# Mutating a nanobody against a HEAT repeat protein

The starting design was a nanobody (VHH) modelled against a mostly helical surface of a HEAT repeat domain-containing protein from Carnobacterium maltaromaticum. All structures and binding effects described here were computed, not measured.

Target sequence: MYNELDNYLSSEFSVDYWSDEGINIAVTTVENFSEDDWKLLVINASEKSPDWQVKLANVLGDFTTENSVSILISLLGSSNDEVIEAAIDSIRGMTHLDVFKNTEVRKLISVKMDQLKDKNSLLTNLIINDLKEKLVDREK

Starting nanobody: QVQLVESGGGLVQAGGSLRLSCAASGFTSPIFDTYWYRQAPGKEREWVAAIRSLFNSTEYADSVKGRFTISRDNAKNTVYLQMNSLKPEDTAVYYCYVKTWSGYWGQGTQVTVSA

Folding the sequences together gives this model.
């Protein structure tokens, strides 16, 4: 299962195919992961290309388990803005999880949102503002 | 400088016990997760155990459940793997993998379990 996901995410997809069909195939593959598969993903994900990592972040948005959330949080540590944005986009759907109350996690998210704000993309700024609102609401 | 030093490996008879240590130093970011992996000669690296501070949880591979215990001493920034009821099949080089925002491998410590 891990090798199947790795090979699939290494493929080139059009944006339309990935959003309409390709992501669902990857989600189905991850639904069948054993703990060994997850633990291979843990050690290998950081070595993959930014495009691979963006697709992974999209897929992991459907999984709120400790394995998935841990990998999403580590993708925030990327030096690539597209990877960071994809991780933030997935995280904003799961801010109810207790892990996002953790002070060190919130610090990382804040730093990475600030890093993205200078890109002038309207969509990026909408994603950032949505996450900010959700994290502030959790503090109340 | 980030350093991970595994220790506690050695030669032990089947049924015996060892305690591995993974001592971390030089980290400027918090350590969130520590994993133990092992690799026997001619085999692929396999996961053994995990301790995740962000979730206050531990996990074990099925092959070691009930025999191995992972724990952490925050004051010493050290993770331990207590290995009991050791079997020849547990013979491998054991590696710790520490996650902050990035992942870091230790150099490994040899565990050999004789029949």
């Amino acid at each position: 299962m891990y090798n199947e996901l790795d090979n699939y995410l290494s493929s080139e997809f059009s944006v339309d195919y990935w959003s309409d069909e390709g992501i669902n195939i990857a989600v189905t593959t991850v639904e069948n992961f054993s703990e060994d598969d997850w633990k291979l993903l843990v050690i290998n994900a950081s070595e993959k290309s930014p495009d691979w990592q963006v697709k992974l972040a999209n897929v992991l948005g459907d999984f709120t388990t400790e394995n998935s959330v841990s990998i999403l949080i580590s993708l925030l540590g990327s030096s690539n803005d597209e990877v960071i944005e994809a991780a933030i986009d997935s995280i904003r759907g799961m801010t109810h999880l207790d892990v996002f109350k953790n002070t060190e996690v919130r610090k990382l998210i804040s730093v990475k949102m600030d890093q993205l704000k200078d890109k002038n993309s309207l969509l990026t700024n909408l994603i950032i503002n949505d996450l900010k609102e959700k994290l502030v609401d959790r503090e109340k | 400088q980030v350093q991970l030093v595994e220790s506690g490996g050695g030669l032990v008879q089947a049924g015996g016990s060892l305690r591995l240590s993974c001592a971390a130093s030089g980290f400027t970011s918090p350590i969130f997760d520590t994993y133990w992996y092992r690799q026997a000669p001619g085999k692929e690296r396999e996961w053994v155990a995990a301790i995740r501070s962000l979730f206050n949880s531990t996990e074990y591979a099925d092959s070691v459940k009930g025999r191995f215990t992972i724990s952490r001493d925050n004051a010493k920034n050290t993770v331990y793997l207590q290995m009991n009821s050791l079997k020849p099949e547990d013979t491998a080089v054991y590696y710790c993998y520490v996650k902050t925002w990035s992942g870091y491998w230790g150099q490994g410590t040899q565990v050999t379990v004789s029949a």

Residues are numbered sequentially along each chain, not by an antibody scheme. The binder's Tyr35, Tyr37, Trp47, Tyr97 and Trp105 covered a target stretch comprising Glu35, Lys39, Val42 and Ile43. In CDR2, Arg52 and Ser57 engaged target Glu66, Glu59 paired with target Lys39, and Leu54 and Phe55 lay against target Val99. Binder Pro30, Phe32 and Trp101 gathered around target Glu104, while Asp33 and Lys99 hydrogen-bonded to target Ser70 and Ser74, respectively.

Each design was built from, and compared with, the best so far, called the incumbent.

## 1. p.Arg52Asn

This CDR2 mutation was predicted to destabilize the complex. Arginine, although near the like-charged target Lys39, had formed a salt bridge with target Glu66 and a hydrogen bond to Asn67. Asparagine only grazed target Ser70, probably being too short to replace those interactions.

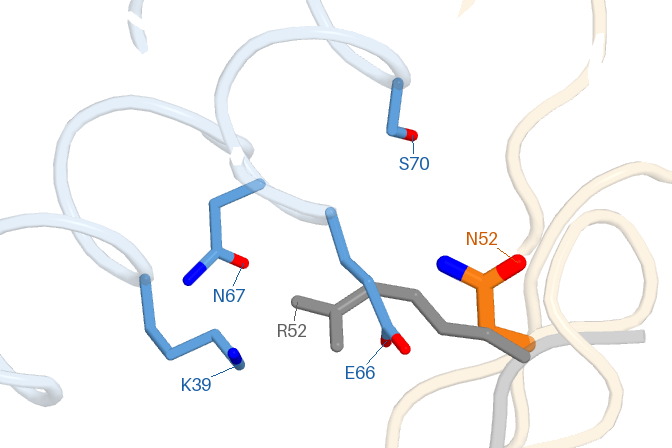
Binder p.Arg52Asn near target Lys39, Glu66, Asn67 and Ser70, with the old side chain gray, the new one orange and target residues blue. Only one of the repeated predictions is pictured each time, with dashes for its possible hydrogen bonds; a bond that most other predictions lack is treated as absent in the text.

## 2. p.Leu54Ser

Predicted binding was essentially unchanged by this CDR2 mutation, so the incumbent stayed. Leucine had rested on target Val99, Asn102 and Val105, which the small, polar serine hardly reached. That packing apparently contributed little.

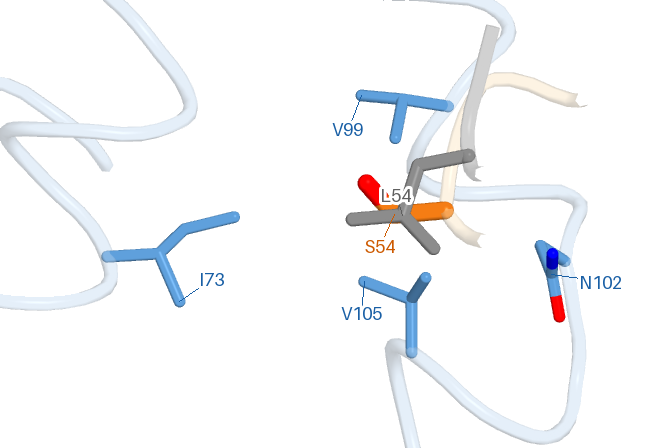
Binder p.Leu54Ser with target Ile73, Val99, Asn102 and Val105.

## 3. p.Tyr35Glu

This CDR1 mutation was expected to hurt binding severely. Tyrosine had lain across target Lys39 and Val42, whereas with glutamate the nanobody could not be placed reliably. A nearby lysine might seem to invite an acid, but its hydrocarbon stem and the valine probably suited a ring better.

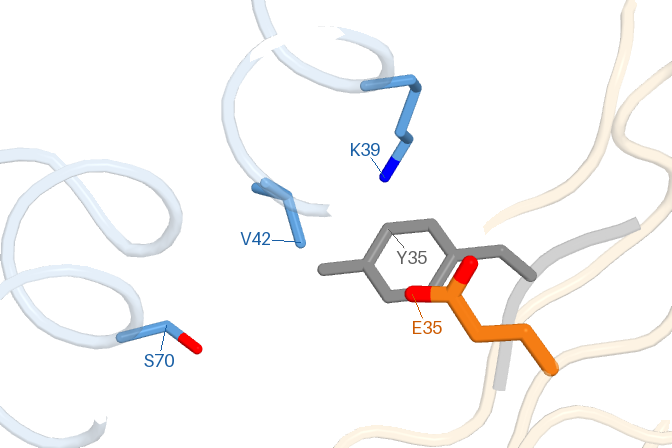
Binder p.Tyr35Glu with target Lys39, Val42 and Ser70.

## 4. p.Phe32His

Histidine at this CDR1 position gave neither a better nor a poorer predicted binder, and was not kept. Phenylalanine had leaned on target Glu104, while histidine found no lasting partner. The original contact therefore seemed dispensable.

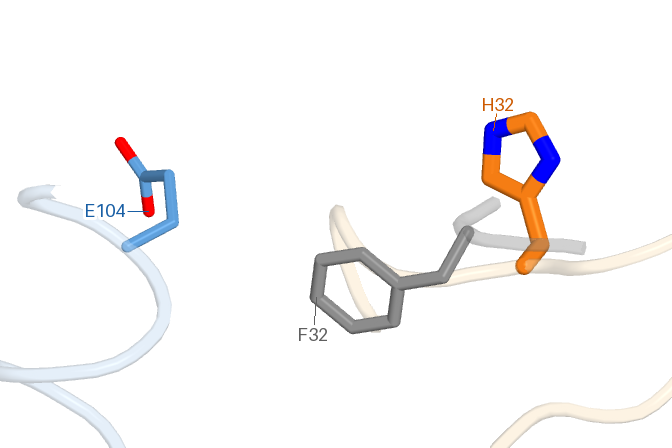
Binder p.Phe32His with target Glu104.

## 5. p.Tyr35Arg

Arginine in this CDR1 position made a far poorer predicted binder. The tyrosine's packing on target Lys39 and Val42 gave way to an uncertain binding mode. Since both charges had fared badly, loss of the ring was a likelier common cause than repulsion from the lysine.

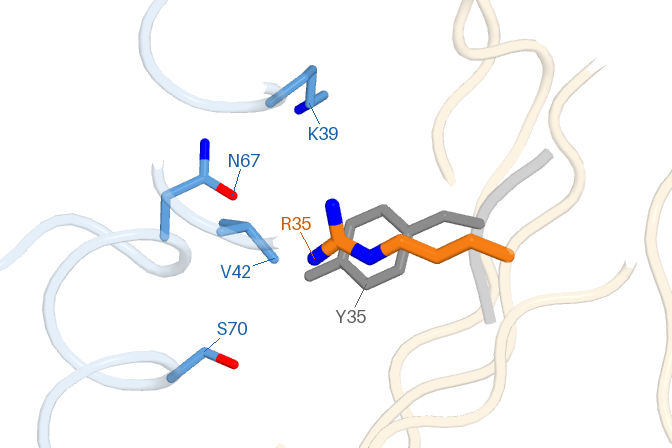
Binder p.Tyr35Arg with target Lys39, Val42, Asn67 and Ser70.

## 6. p.Phe32Ile and p.Arg52Asn

Together, these CDR1 and CDR2 mutations were predicted to destabilize the complex. Ile32 traded target Glu104 for Ser70, Ile73 and Ser74. Asn52 hydrogen-bonded to target Ser70 but gave up Glu66 and Asn67. Because p.Arg52Asn had been unfavorable alone, it may have accounted for the decline, leaving the isoleucine's own effect unresolved.

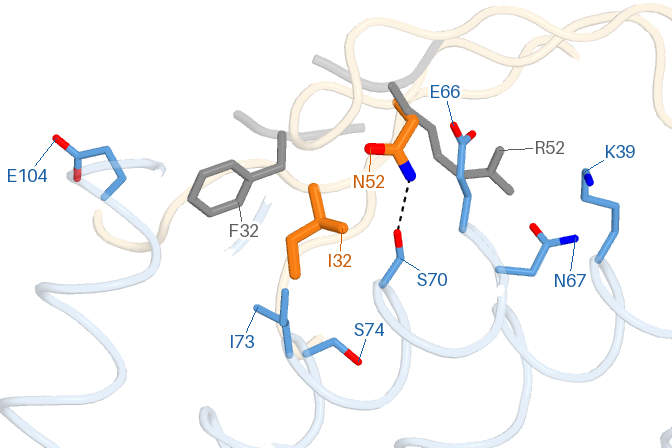
Binder p.Phe32Ile and p.Arg52Asn with target Lys39, Glu66, Asn67, Ser70, Ile73, Ser74 and Glu104.

## 7. p.Pro30Lys and p.Tyr35Trp

This CDR1 pair was expected to hurt. Lys30 scarcely reached target Glu104, where proline had packed, despite their opposite charges. Trp35 preserved the contacts with target Lys39 and Val42, but binder Tyr37 and Trp47 lost some packing and Asp33 lost its hydrogen bond. The larger ring may have disturbed its neighbors, although neither mutation was tested alone.

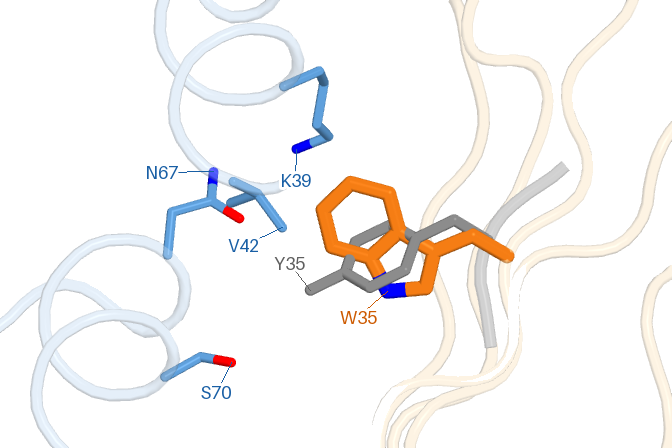
Binder p.Tyr35Trp with target Lys39, Val42, Asn67 and Ser70.

## 8. p.Phe55Gln and p.Tyr97Ile

These CDR2 and CDR3 mutations were predicted to destabilize the complex greatly. Gln55 stayed against target Glu66 and Val99 and added a hydrogen bond to Glu66, but lost Val69. Ile97 gave up the tyrosine's contact with target Ile43, and the Arg52 salt bridge also disappeared. Removing either ring could have been costly.

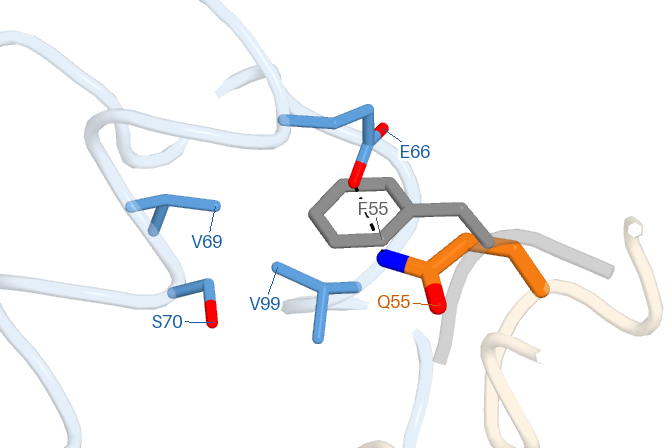
Binder p.Phe55Gln with target Glu66, Val69, Ser70 and Val99.

## 9. p.Phe55Leu

Leucine at this CDR2 position produced a poorer predicted binder. It retained phenylalanine's contacts with target Glu66 and Val99 but not Val69, and the adjacent binder Leu54 slipped off Val99. Hydrophobicity alone was apparently insufficient here.

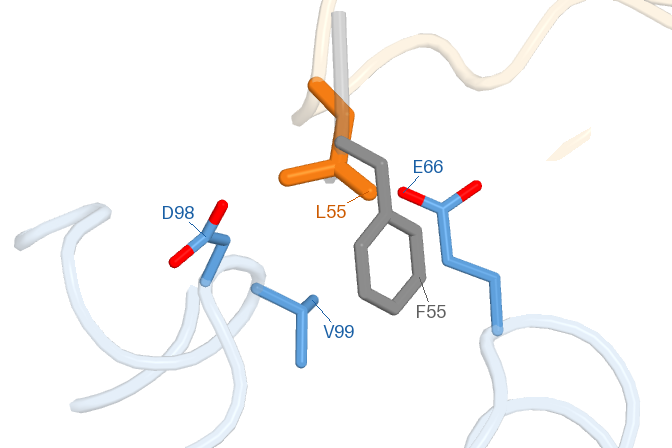
Binder p.Phe55Leu with target Glu66, Asp98 and Val99, the old binder overlaid on the new pose.

## 10. p.Arg52Tyr and p.Ser57His

Binding was expected to suffer from this CDR2 pair. Tyr52 hydrogen-bonded to target Lys39 and Asn67, removing the like-charge encounter but also the salt bridge to Glu66. His57 kept the serine's hydrogen bond to target Glu66 and added packing. The result fitted a preference for arginine at 52, without excluding a cost from histidine.

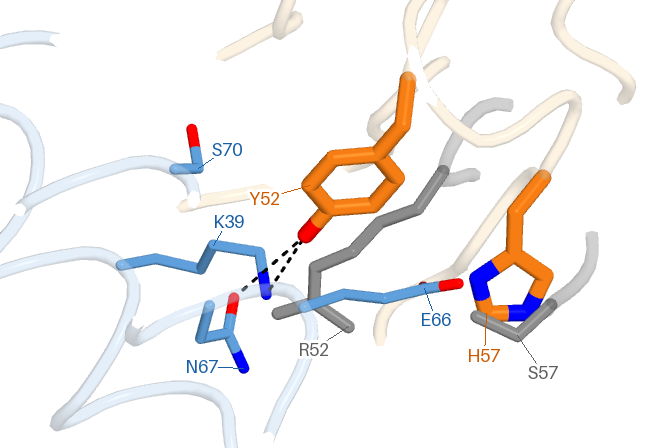
Binder p.Arg52Tyr and p.Ser57His with target Lys39, Glu66, Asn67 and Ser70.

## 11. p.Tyr35Asn

A large predicted destabilization followed this CDR1 mutation. Asparagine merely brushed target Lys39 and lost Val42. As it is uncharged, the result strengthened the inference that this site needed tyrosine's broad, flat surface.

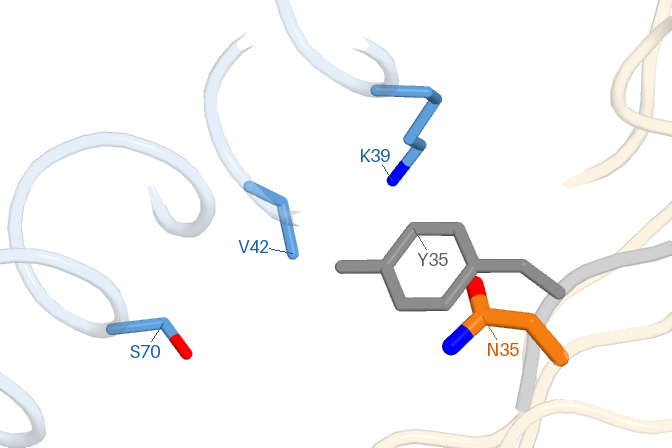
Binder p.Tyr35Asn with target Lys39, Val42 and Ser70.

## 12. p.Phe55Ile

This CDR2 mutation was expected neither to help nor to hurt, and the incumbent remained. Like leucine, isoleucine touched target Glu66 and Val99 but missed Val69. The Arg52 salt bridge was lost too, so neither that bridge nor the Val69 contact appeared essential by itself. The contacts did not clearly explain why the two isomers differed.

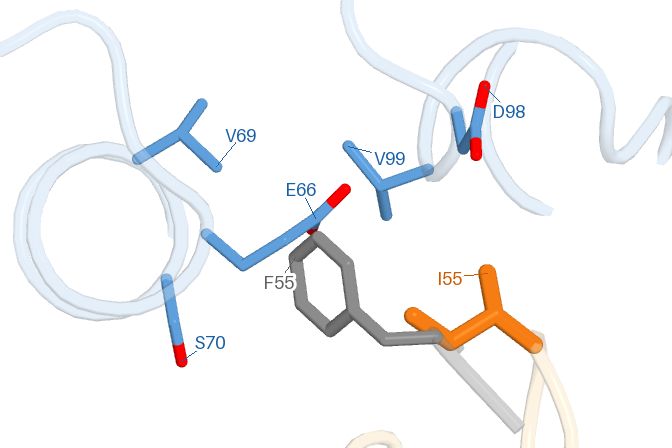
Binder p.Phe55Ile with target Glu66, Val69, Ser70, Asp98 and Val99.

## 13. p.Phe55Lys and p.Trp101Leu

Combining these CDR2 and CDR3 mutations gave a much poorer predicted binder. Lys55 formed a salt bridge with target Glu66, which Arg52 lost, and touched Asp98 instead of the valines. Leu101 kept tryptophan's contacts with target Ile73 and Leu108 but not Glu104. Exchanging nonpolar packing for a charge at 55 was a plausible, though unisolated, cause.

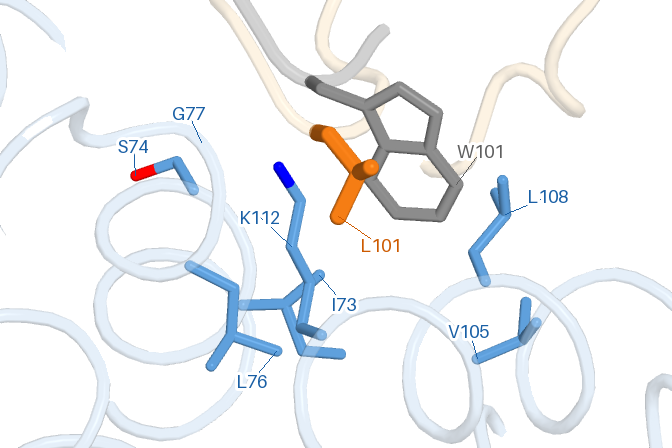
Binder p.Trp101Leu with target Ile73, Ser74, Leu76, Gly77, Val105, Leu108 and Lys112.

## 14. p.Pro30Ile and p.Trp101Leu

These CDR1 and CDR3 mutations were predicted to stabilize the complex, and the design became the incumbent. Ile30 packed on target Glu104, as proline had. Leu101 left target Ile73 and Glu104 for Ser74 and Gly77, keeping Leu108. Binder Phe32 also left Glu104, and Lys99 lost its hydrogen bond to Ser74.

A compact leucine may have nestled well against the helix where glycine leaves room, but the credit belonged to the pair. The outcome also pointed toward Lys55 as the liability in design 13.

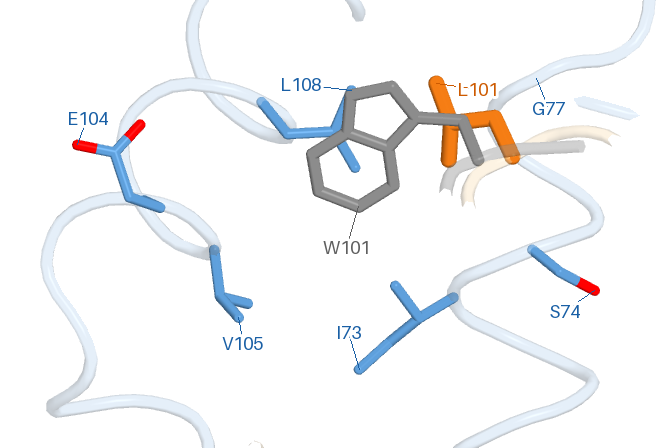
Binder p.Trp101Leu with target Ile73, Ser74, Gly77, Glu104, Val105 and Leu108.

## 15. p.Gly103Asn

Added to the new incumbent, this CDR3 mutation was expected to hurt. Glycine had made no persistent contact, while asparagine hydrogen-bonded to target Ser46, and binder Leu101 moved off target Ser74. These changes did not readily explain the decline; the loop may have depended on glycine's backbone freedom.

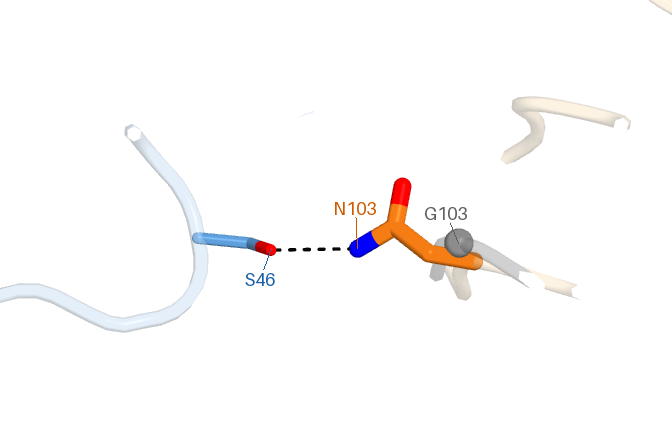
Binder p.Gly103Asn with target Ser46.

## 16. p.Lys99Leu

This CDR3 mutation was predicted to destabilize the complex sharply. Lysine had only skimmed target Val42, Ser46 and Ser74. Leucine packed on target Ile73 and Val105, but with the nanobody in a different pose. The lightly engaged lysine may thus have helped to set the original orientation.

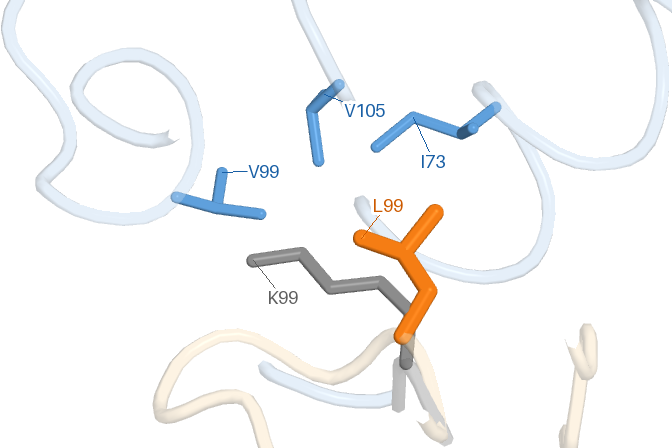
Binder p.Lys99Leu with target Ile73, Val99 and Val105, the old binder overlaid on the new pose.

## 17. p.Tyr35Ile and p.Leu101Ile

The design with these CDR1 and CDR3 mutations was a far poorer predicted binder. No dependable pose emerged to replace the packing of Tyr35 on target Lys39 and Val42, or of Leu101 on target Ser74, Gly77 and Leu108. Earlier results made the missing tyrosine the main suspect, although Ile101 could have contributed.

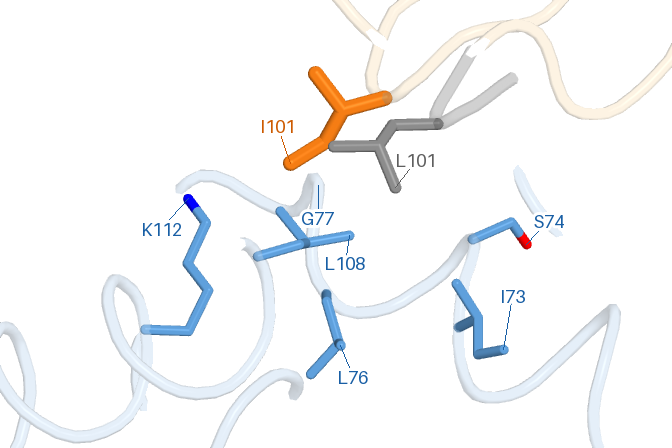
Binder p.Leu101Ile with target Ile73, Ser74, Leu76, Gly77, Leu108 and Lys112.

## 18. p.Phe32Ile

On its own, this CDR1 mutation was expected to help, and it was kept. In the incumbent, phenylalanine had made only glancing contact with target Val105. Isoleucine settled against target Ser70, Ile73 and Ser74, probably because its branched shape fitted that helix face. Binder Arg52 gained a hydrogen bond to target Ser70, and Lys99 one to the backbone of target Val42, while Leu101 left Ser74.

Design 6 had shown the same isoleucine contacts, but without Arg52, Ile30 or Leu101. A useful mutation can evidently be hidden by its context.

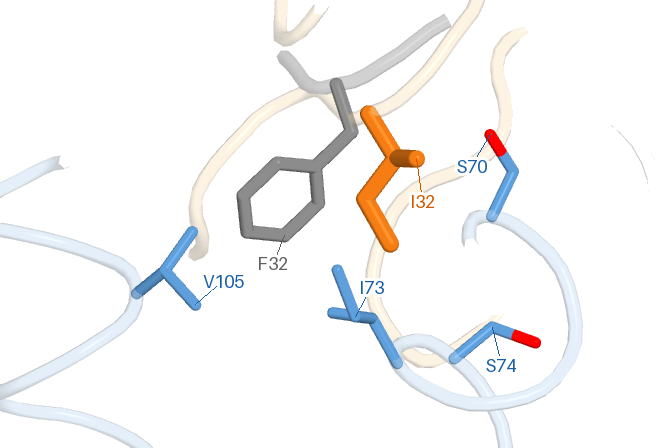
Binder p.Phe32Ile with target Ser70, Ile73, Ser74 and Val105.

## The resulting design

Design 18 was the best overall. Carrying p.Pro30Ile, p.Phe32Ile and p.Trp101Leu, it was a better predicted binder than the starting nanobody and had a confidently modelled interface.

Final nanobody: QVQLVESGGGLVQAGGSLRLSCAASGFTSIIIDTYWYRQAPGKEREWVAAIRSLFNSTEYADSVKGRFTISRDNAKNTVYLQMNSLKPEDTAVYYCYVKTLSGYWGQGTQVTVSA

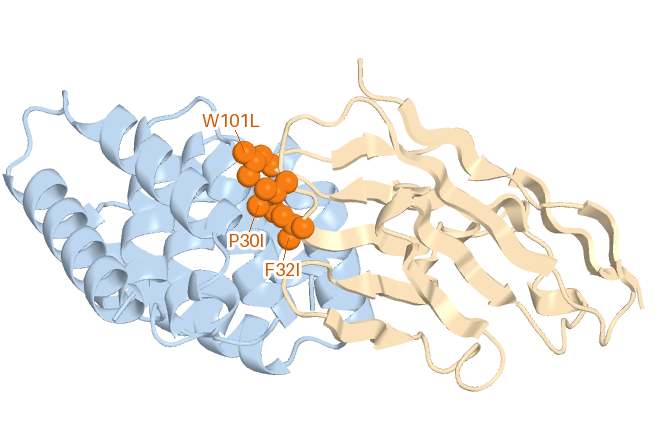
The whole final complex, with the target pale blue, the binder pale orange and the side chains that differ from the start as orange spheres.

## What this target wants from a binder

The predictions favored tyrosine at binder position 35, covering target Lys39 and Val42; every design without it fared worse. Binder Tyr37, Trp47, Tyr97 and Trp105 extended this aromatic surface, though none was tested alone. Near target Glu66 and Asn67, the long, positive Arg52 was preferred. Position 55 suited phenylalanine or isoleucine against target Val99, whereas position 54 tolerated serine.

Aliphatic side chains were favored toward the target's Ser70 to Gly77 stretch, Glu104 and Leu108: isoleucine at binder position 32, and Ile30 with Leu101 as a pair. Binder Lys99 and Gly103 were best left in place.

The predictions argued against charged or small polar residues at 35, asparagine at 52, leucine at 55 or 99, and probably glutamine or lysine at 55. They also warned against trusting an added hydrogen bond or salt bridge, since several designs gained one and were still poorer predicted binders.